Stepwise mutation of an antibody Fv designed against a HicB-like antitoxin

The starting design was a 231-residue antibody Fv, modelled against a HicB-like antitoxin domain-containing protein with its heavy chain supplying most of the interface. All structures and binding outcomes here were computed, not measured.

Target sequence: MKKKRQFTVIIEEGEDGYLIGTALELKGCHTQGKTVEELLKNIREAIELYLEVEGVEGEEEPYIKEIVGIQKVAV

Starting design: VH: QVQLVQSGAEVKKPGASVKVSCKASGYIFRYGVLHWVRQAPGQGLEWMGETDAEDGSTTYNEKFKGKATMTRDTSTSTAYMELSSLRSEDTAVYYCTIEGFGESGALYWGQGTLVTVSS VL: DIVMTQTPLSLSVTPGQPASISCRSSQSLLDSDGDTYLEWYLQKPGQSPKLLIYKASNRLSGVPDRFSGSGSGTGFTLKISRVEAEDVGVYYCFQSFTAPWTFGGGTKLEIK

Structure prediction before any mutation:
């Protein structure tokens, strides 16, 4: 189906030129890659596995209900 | 692993209603989109509609609007389809299925529920 | 609604011989994203349908490589290079391009 469920990925600089991606809505769901393209491929696979591995019974409060924004704040 | 287990076969009289259940396990239920597919005896497959488990929103095949009502209960990881004003033409096997979370089609299927409508 | 037309309605194949099933859609299934939203399912006798091919040509993991899908736009083909007894059942094409999603009428494969 054309419209797909989406997840928010934060991409950060890691060691030795690697990028680290974290799926914010999914607790502990992260991966790495040498390019953004590779990272996005890897995080998609990690998300897919997470969704099937973490499947649980019963009503479930989301880890993050909804992300409404990401903001830098100066101090 | 992902499983969809449907309620048992039903025999109903014309004019009655039936509610078929589909209990899901092995994935985070609220991220799934559940579909219902009908198969009349000796006939092909027919898509009836889908429910987004996150908010309960449903898209119906227009053919089944007013006949089918699709809901879900996140506390029990269960999807439901109720068929109203049953007629003999509603005799069929009804499947629940979910899309795979990758780039794939309807990857996981329930075992099907036979609903028989006879006088 | 997109009408999906399968041919033949049935075929009977000697084990080890090839089989070919055609599917045509009433409008193009090629999206602006470059993907073609056509799937193939097999329903073995007494079983639920199983996904074989997605996006016209991608074989699902675990599906034998004797199954292949091809085509674009409105014309599609499922081929089985060497039919085996376990391949018996009804094959359905399915469009996942525009709601309502629609199946073809099915093609019954039997062993001669």
């Amino acid at each position: 189906m054309k419209k797909k469920r989406q997840f928010t990925v934060i991409i950060e600089e890691g060691e030795d030129g690697y990028l680290i991606g974290t799926a914010l809505e999914l607790k502990g769901c992260h991966t790495q890659g040498k390019t953004v393209e590779e990272l996005l491929k890897n995080i998609r696979e990690a998300i897919e596995l997470y969704l099937e591995v973490e499947g649980v019974e019963g009503e479930e409060e989301p880890y993050i209900k909804e992300i409404v924004g990401i903001q830098k704040v100066a101090v | 692993q992902v499983q969809l287990v449907q309620s048992g076969a039903e025999v109903k009289k014309p004019g009655a209603s039936v509610k078929v259940s589909c209990k899901a396990s092995g994935y985070i239920f609220r991220y799934g989109v559940l579909h219902w597919v009908r198969q009349a005896p000796g006939q092909g497959l027919e898509w009836m509609g889908e429910t987004d488990a996150e908010d309960g929103s449903t898209t119906y095949n227009e053919k089944f609007k007013g006949k089918a009502t699709m809901t879900r209960d996140t506390s029990t990881s269960t999807a439901y389809m109720e068929l109203s004003s049953l007629r003999s033409e509603d005799t069929a096997v009804y499947y629940c299925t979910i899309e795979g979370f990758g780039e794939s089609g309807a990857l996981y299927w329930g075992q099907g529920t036979l609903v028989t409508v006879s006088s | 609604d997109i009408v999906m037309t399968q041919t033949p309605l049935s075929l009977s194949v000697t084990p080890g011989q090839p089989a070919s099933i055609s599917c045509r859609s009433s409008q193009s299934l090629l999206d602006s994203d470059g993907d073609t939203y056509l799937e193939w399912y097999l329903q073995k006798p007494g079983q639920s349908p199983k996904l074989l091919i997605y996006k016209a040509s991608n074989r699902l993991s675990g599906v034998p490589d004797r199954f292949s899908g091809s085509g674009s736009g409105t014309g599609f083909t499922l081929k089985i290079s060497r039919v085996e007894a376990e391949d018996v059942g009804v094959y359905y094409c399915f469009q996942s391009f525009t709601a309502p999603w629609t199946f073809g009428g099915g093609t019954k494969l039997e062993i001669k």

Binder residues carry the prefix H: (heavy) or L: (light), and target residues have none. Numbering is sequential along each chain.

On a target helix, H:I28 lay against Y50 and L51, H:F101 against L51 and E52, and H:V2 and H:Y108 against E52. H:Y31 nestled among R5, F7, L26 and L51, while H:R30 reached P62 in an acidic loop. Along the target's basic N-terminal segment, H:D52 and H:E54 formed salt bridges with R5, and L:D31 with K2. Each step was compared with the parent sequence, meaning the best design up to that point.

Step 1, L:D31E/L:W101L, altered the aspartate paired with K2 and a tryptophan resting on M1. The mutations were predicted to render the binder less potent at binding the target, and were dropped. No reliable pose emerged, but a longer acid may have fitted K2 poorly, or leucine may have covered too little of M1.

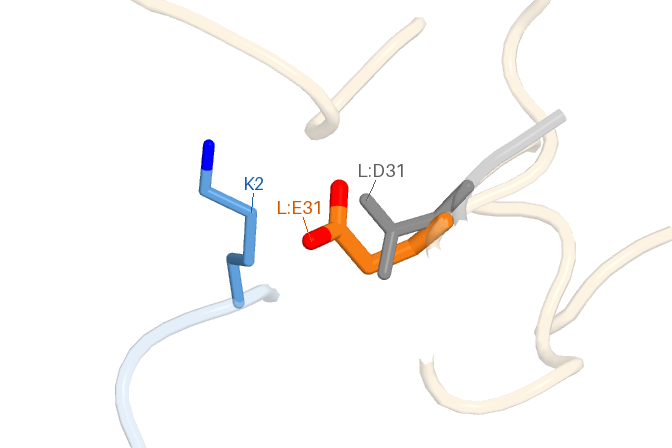
L:D31E beside target K2, with the old side chain gray, the new one orange and the target blue, as in all close-ups. These views use one predicted model apiece and draw its polar contacts as dashes; the text counts only contacts that most of the models share.

Step 2, H:F101L/L:S96L, replaced the CDR-H3 ring on L51 and E52 and a serine that grazed M1 and K2. The parent sequence remained the better predicted binder. The variant could not be placed with confidence, so lost aromatic surface against the helix was only a possible cause.

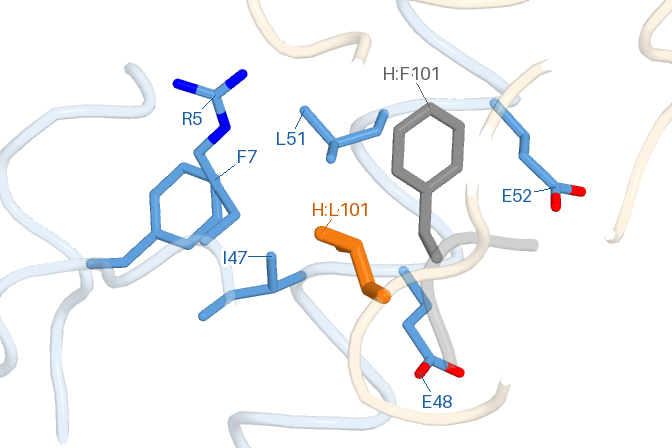
H:F101L with target R5, F7, I47, E48, L51 and E52.

Step 3 was H:I28Y/L:S96Y. The isoleucine contacted Y50, L51 and E54 and shared a backbone hydrogen bond with L51, while the serine bordered M1 and K2. The variant was predicted to bind worse and was set aside. Its pose was uncertain, though either tyrosine may have been too bulky.

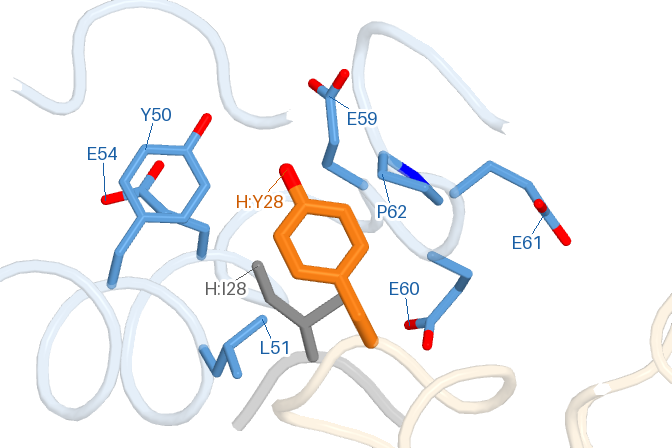
H:I28Y with target Y50, L51, E54 and E59 to P62.

Step 4, H:E99Y/H:F101R, changed a CDR-H3 glutamate lying on M1 and the phenylalanine on the helix. The variant was modelled as the weaker binder, without a dependable pose, and was discarded. Removing an acid and adding a base may have been unfavorable so near the target's lysines and the nonpolar L51.

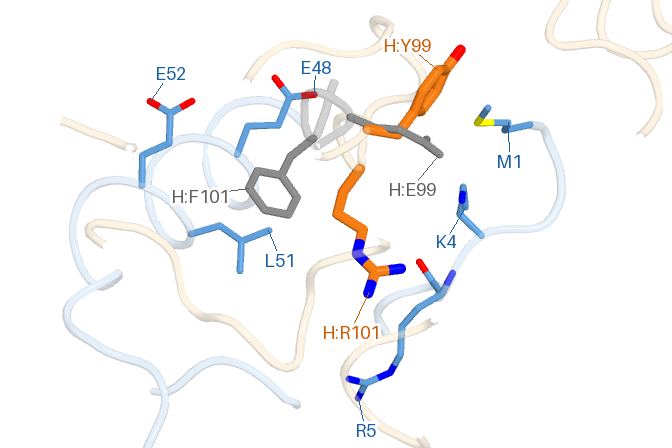
H:E99Y/H:F101R with target M1, K4, R5, E48, L51 and E52.

Step 5, H:Y27R/H:E54Q, replaced a CDR-H1 tyrosine that brushed L51, E52, G55 and V56, and the CDR-H2 glutamate paired with R5. The mutations rendered the binder more potent in the prediction, and the variant became the parent sequence. H:Q54 held R5 through a hydrogen bond, while H:R27 made only glancing contact. Elsewhere, H:V33 met K3, H:E99 hydrogen-bonded to the K3 backbone, and the H:G105 backbone bonded to K2, although some packing on R5 and E52 was lost. A closer hold on the N-terminal segment may have explained the gain, but neither mutation could be credited alone.

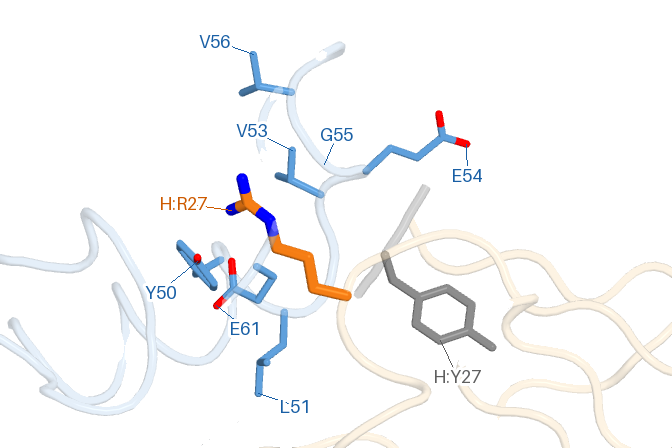
H:Y27R with target Y50, L51, V53 to V56 and E61.

Step 6 was H:Y31K/H:G32P. The tyrosine sat against F7, L26 and L51 with its backbone bonded to R5, which the glycine only skimmed. The parent sequence was predicted to be by far the better binder and was retained. No trustworthy pose was obtained. Lysine probably suited the hydrophobic patch poorly, and proline may have distorted the backbone beside R5.

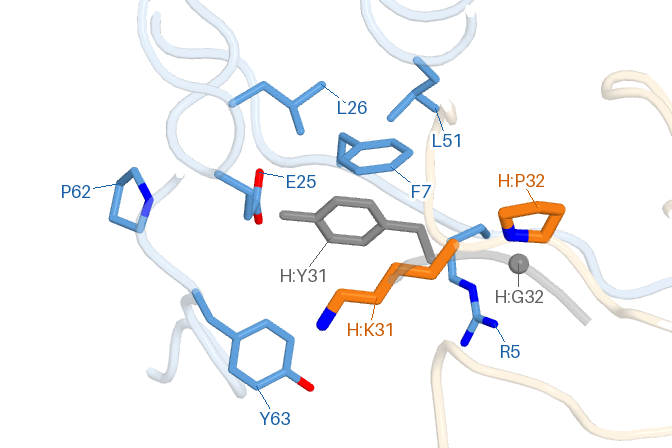
H:Y31K/H:G32P laid onto the parent's pose, with target R5, F7, E25, L26, L51, P62 and Y63.

Step 7, H:G32I/L:F97L, changed the same glycine and a CDR-L3 phenylalanine in faint contact with M1. The variant was predicted to bind far worse and was dropped. Its placement was unresolved, but a branched side chain may have lacked room beside R5.

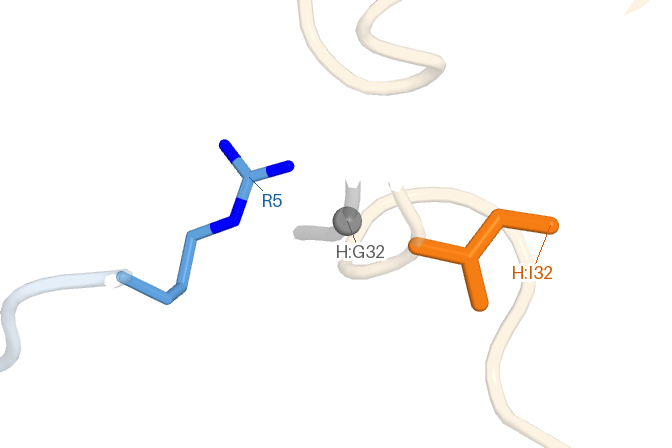
H:G32I beside target R5.

Step 8, H:G32Q/H:Q54I, altered that glycine and the glutamine hydrogen-bonded to R5. The variant was the weaker predicted binder and was not kept. H:Q32 made a backbone hydrogen bond to R5, while H:I54 merely leaned on it. Depriving the arginine of a polar side-chain partner may have outweighed the new bond.

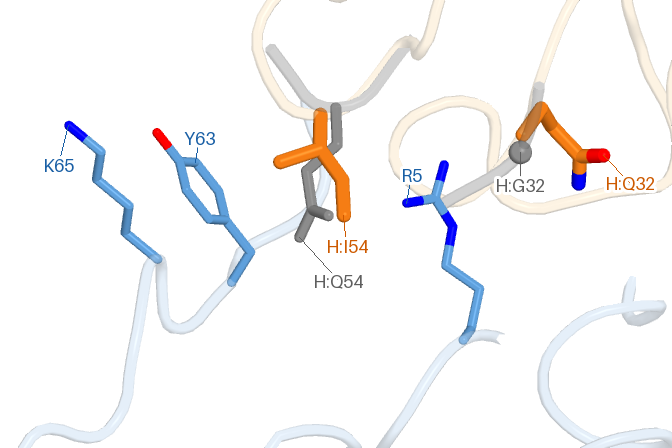
H:G32Q/H:Q54I with target R5, Y63 and K65.

Step 9, H:F101R/H:Y108V, replaced the ring on L51 and a tyrosine that by then had no consistent target contact. The mutations were predicted to render the binder far less potent and were rejected. No pose was reliable. As in step 4, arginine may have been a poor partner for L51, and the tyrosine may also have supported CDR-H3.

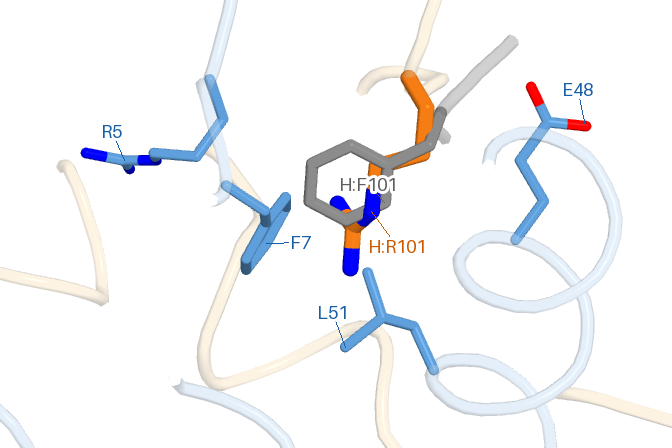
H:F101R laid onto the parent's pose, with target R5, F7, E48 and L51.

Step 10, H:F101P/H:G105W, changed the same ring and the glycine whose backbone bonded to K2. The parent sequence stayed the better binder in the prediction. H:P101 contacted E48 and L51, H:W105 lay on K2, and H:R30 gained hydrogen bonds to the backbone of E59 and E60. However, H:I28 lost its packing on L51, H:E99 its bond to K3, and L:E39 a salt bridge with K2. These losses plausibly exceeded the gains.

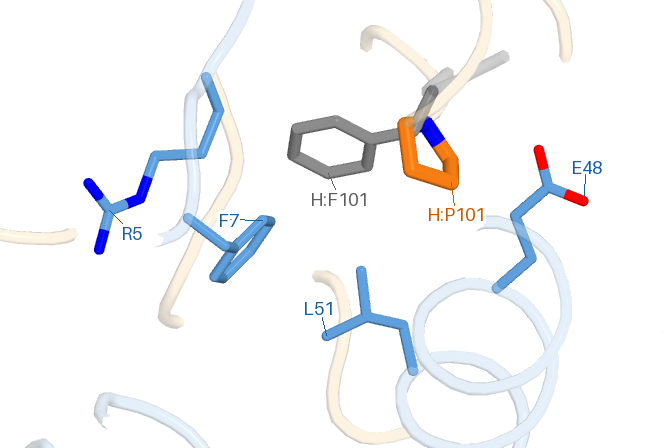
H:F101P with target R5, F7, E48 and L51.

Step 11, H:G32E/H:G102A, added side chains to glycines that lightly touched R5 and E48, respectively. The variant was expected to bind worse and was discarded. H:E32 bonded to R5 through its backbone without forming a salt bridge, and H:A102 remained marginal. The pose shifted, pairing H:R27 with E52 and H:E99 with K2, but breaking the hold of H:I28 on L51 and the bond from H:E99 to K3. Every replacement of H:G32 had accompanied a decline, suggesting a need for glycine's size or flexibility, though none was tested alone.

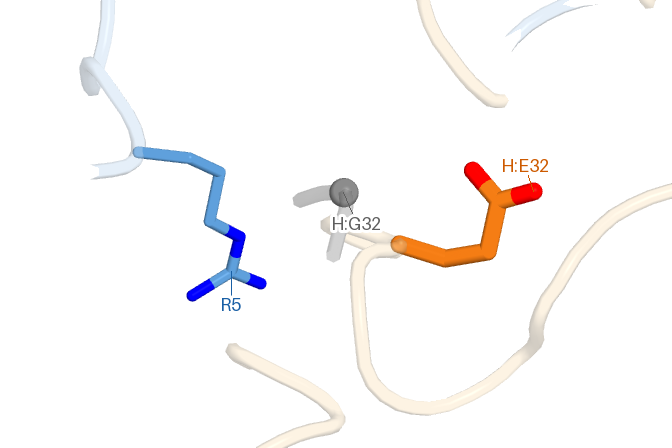
H:G32E beside target R5.

Step 12, H:G26N/H:R27Y, replaced a glycine that grazed E52 and restored tyrosine where arginine had brushed L51, G55 and V56. The variant was the stronger predicted binder and became the parent sequence. H:N26 lay against E54 and hydrogen-bonded to the backbone of G55 and V56. H:Y27 and H:F101 engaged E52, and H:Y31 regained its packing on R5, although a salt bridge from H:D52 to K3 and packing of L:S96 on K2 were lost. Better contact around the helix end was the likely benefit. The gain also suggested that H:R27 had been dispensable.

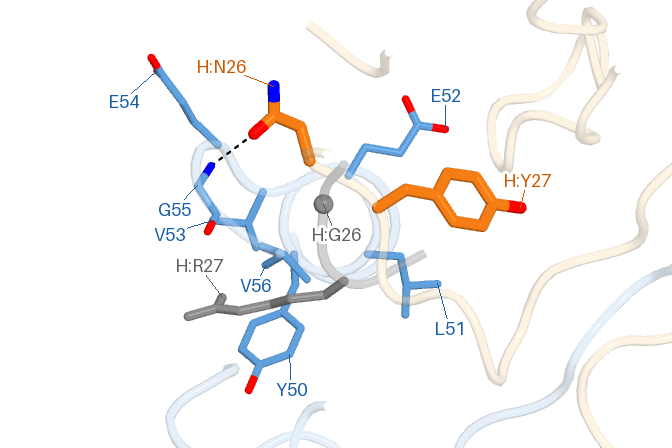
H:G26N/H:R27Y with target Y50 to V56.

Step 13, H:D52G/H:S104H, removed the aspartate paired with R5 and enlarged a serine on the fringe of K2. The mutations rendered the binder far less potent in the model and were dropped. The binding arrangement was uncertain, but losing the remaining salt bridge to R5 was a plausible cause.

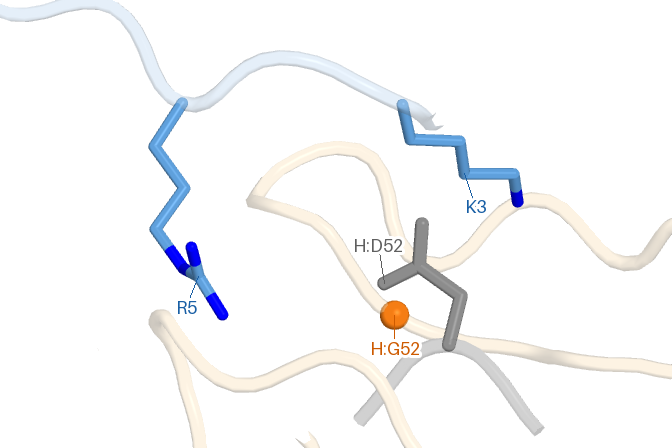
H:D52G with target K3 and R5.

Step 14, H:V33I/L:F97L, changed the valine against K3 and the phenylalanine near M1. The parent sequence remained much the better predicted binder. H:I33 met K4 instead, L:L97 made no lasting contact, and the pose moved. Despite new packing of H:I28 on E54 and L:Y37 on K2, H:V2 and H:Y27 lost theirs on E52, as did H:N26 on E54. The extra methyl group may have displaced the N-terminal segment, but L:F97L, shared with step 7, could also have been responsible.

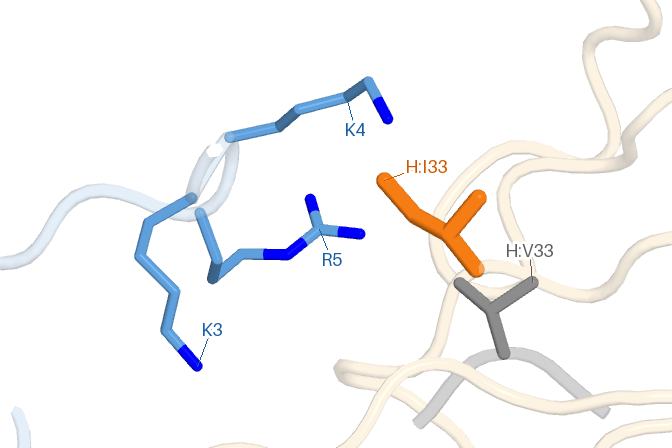
H:V33I with target K3, K4 and R5.

Step 15, H:G102R/H:A106Q, altered CDR-H3 residues that scarcely reached E48 and K2, respectively. The variant was predicted to bind better and became the parent sequence. H:R102 lay along E52 and formed a salt bridge with it, while H:Q106 stayed peripheral. H:D52 regained its salt bridge with K3, although H:N26 lost packing on E54 and H:Y27 on E52. A positive charge facing the acidic helix was the likeliest explanation, but the arginine was not tested separately.

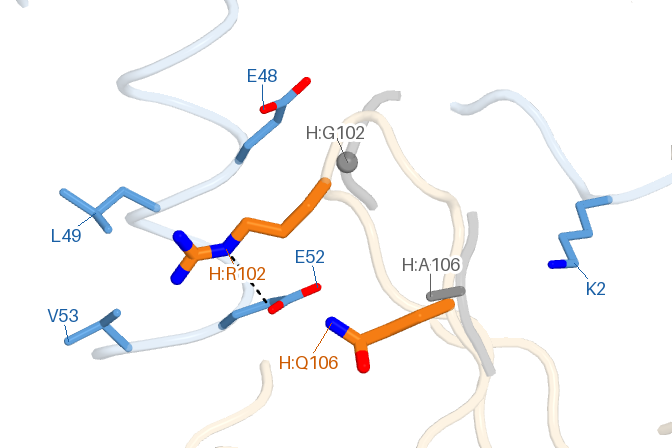
H:G102R/H:A106Q with target K2, E48, L49, E52 and V53.

Step 16 was H:R30D/L:S96G. The arginine rested on P62 and held E59 by a salt bridge and a hydrogen bond, while the serine skirted M1 and K2. The variant was modelled as a far weaker binder and was rejected. H:D30 still touched P62 but sat close to the like-charged E61, and L:G96 made a backbone hydrogen bond with K2. The pose shifted, bringing H:I28 and H:Y31 onto P62 and parting H:V33 and H:D52 from K3. Charge reversal beside the acidic loop probably contributed.

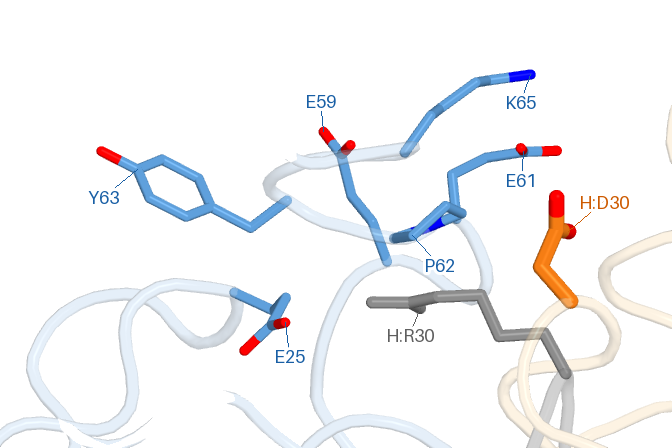
H:R30D with target E25, E59, E61, P62, Y63 and K65.

Step 17, H:N26S/H:F101W, replaced an asparagine now only brushing L51 to V53 and the phenylalanine on L51 and E52. The mutations left predicted potency about the same, and the parent sequence was kept. H:S26 remained marginal, while H:W101 spread over R5, E48 and L51 and preserved a backbone bond to E52. H:Y27 and H:R102 added contacts with E52, and H:L107 with K2. A larger aromatic ring seemed tolerated, but the contacts did not explain the lack of a gain.

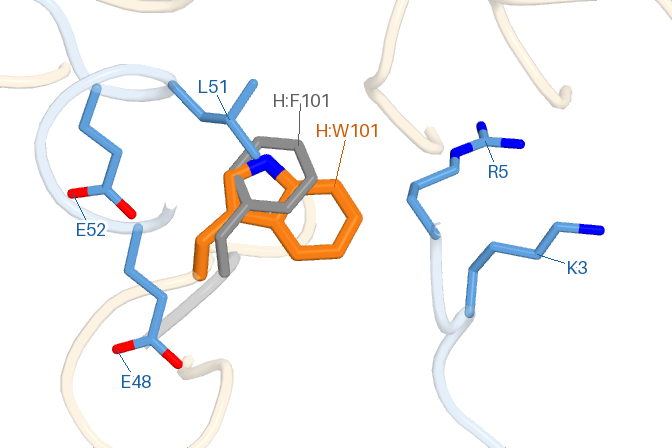
H:F101W with target K3, R5, E48, L51 and E52.

The best design overall came from step 15 and carried H:G26N/H:E54Q/H:G102R/H:A106Q, with the light chain unchanged. It was predicted to bind far better than the starting design, and its interface was modelled with moderate confidence.

Final design: VH: QVQLVQSGAEVKKPGASVKVSCKASNYIFRYGVLHWVRQAPGQGLEWMGETDAQDGSTTYNEKFKGKATMTRDTSTSTAYMELSSLRSEDTAVYYCTIEGFRESGQLYWGQGTLVTVSS VL: DIVMTQTPLSLSVTPGQPASISCRSSQSLLDSDGDTYLEWYLQKPGQSPKLLIYKASNRLSGVPDRFSGSGSGTGFTLKISRVEAEDVGVYYCFQSFTAPWTFGGGTKLEIK

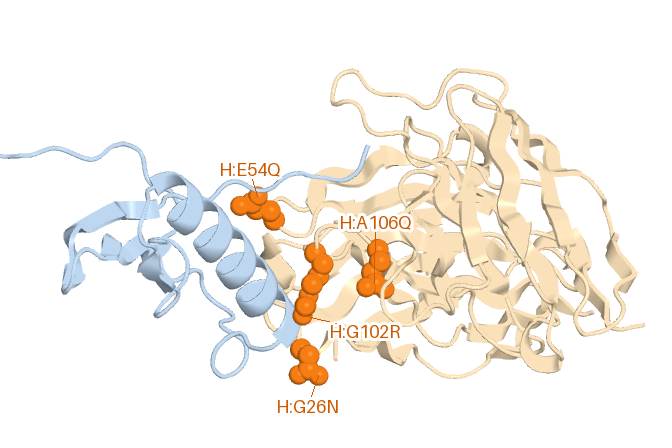
The final complex, with the target pale blue, the binder pale orange and side chains that differ from the start as orange spheres.

Because mutations came in pairs, preferences at single positions remained inferences. On the target's hydrophobic surface, the predictions favored an aliphatic H:I28 against Y50 and L51, an aromatic H:Y31 against F7, L26 and L51, and phenylalanine or tryptophan at H:101. For its acidic regions they favored arginines, H:R30 at E59 and H:R102 at E52, with H:V2 and H:Y108 also contacting E52. For its basic N-terminal segment they favored acidic and polar partners: H:D52 for K3 and R5, a neutral hydrogen-bonding H:Q54 for R5, and H:E99 and L:E39 around K2. Small residues at H:G32, H:V33 and H:G105 lined that segment, and L:W101 covered M1 and K2.

The predictions disfavored designs that added a side chain at H:32, gave up the aromatic ring at H:31 or H:101, removed the acid at H:52, placed an acid at H:30, or carried L:F97L. Overall, they favored keeping the nonpolar contacts around L51 and the close fit along K2 to R5, while offering positive charge to the target's glutamates.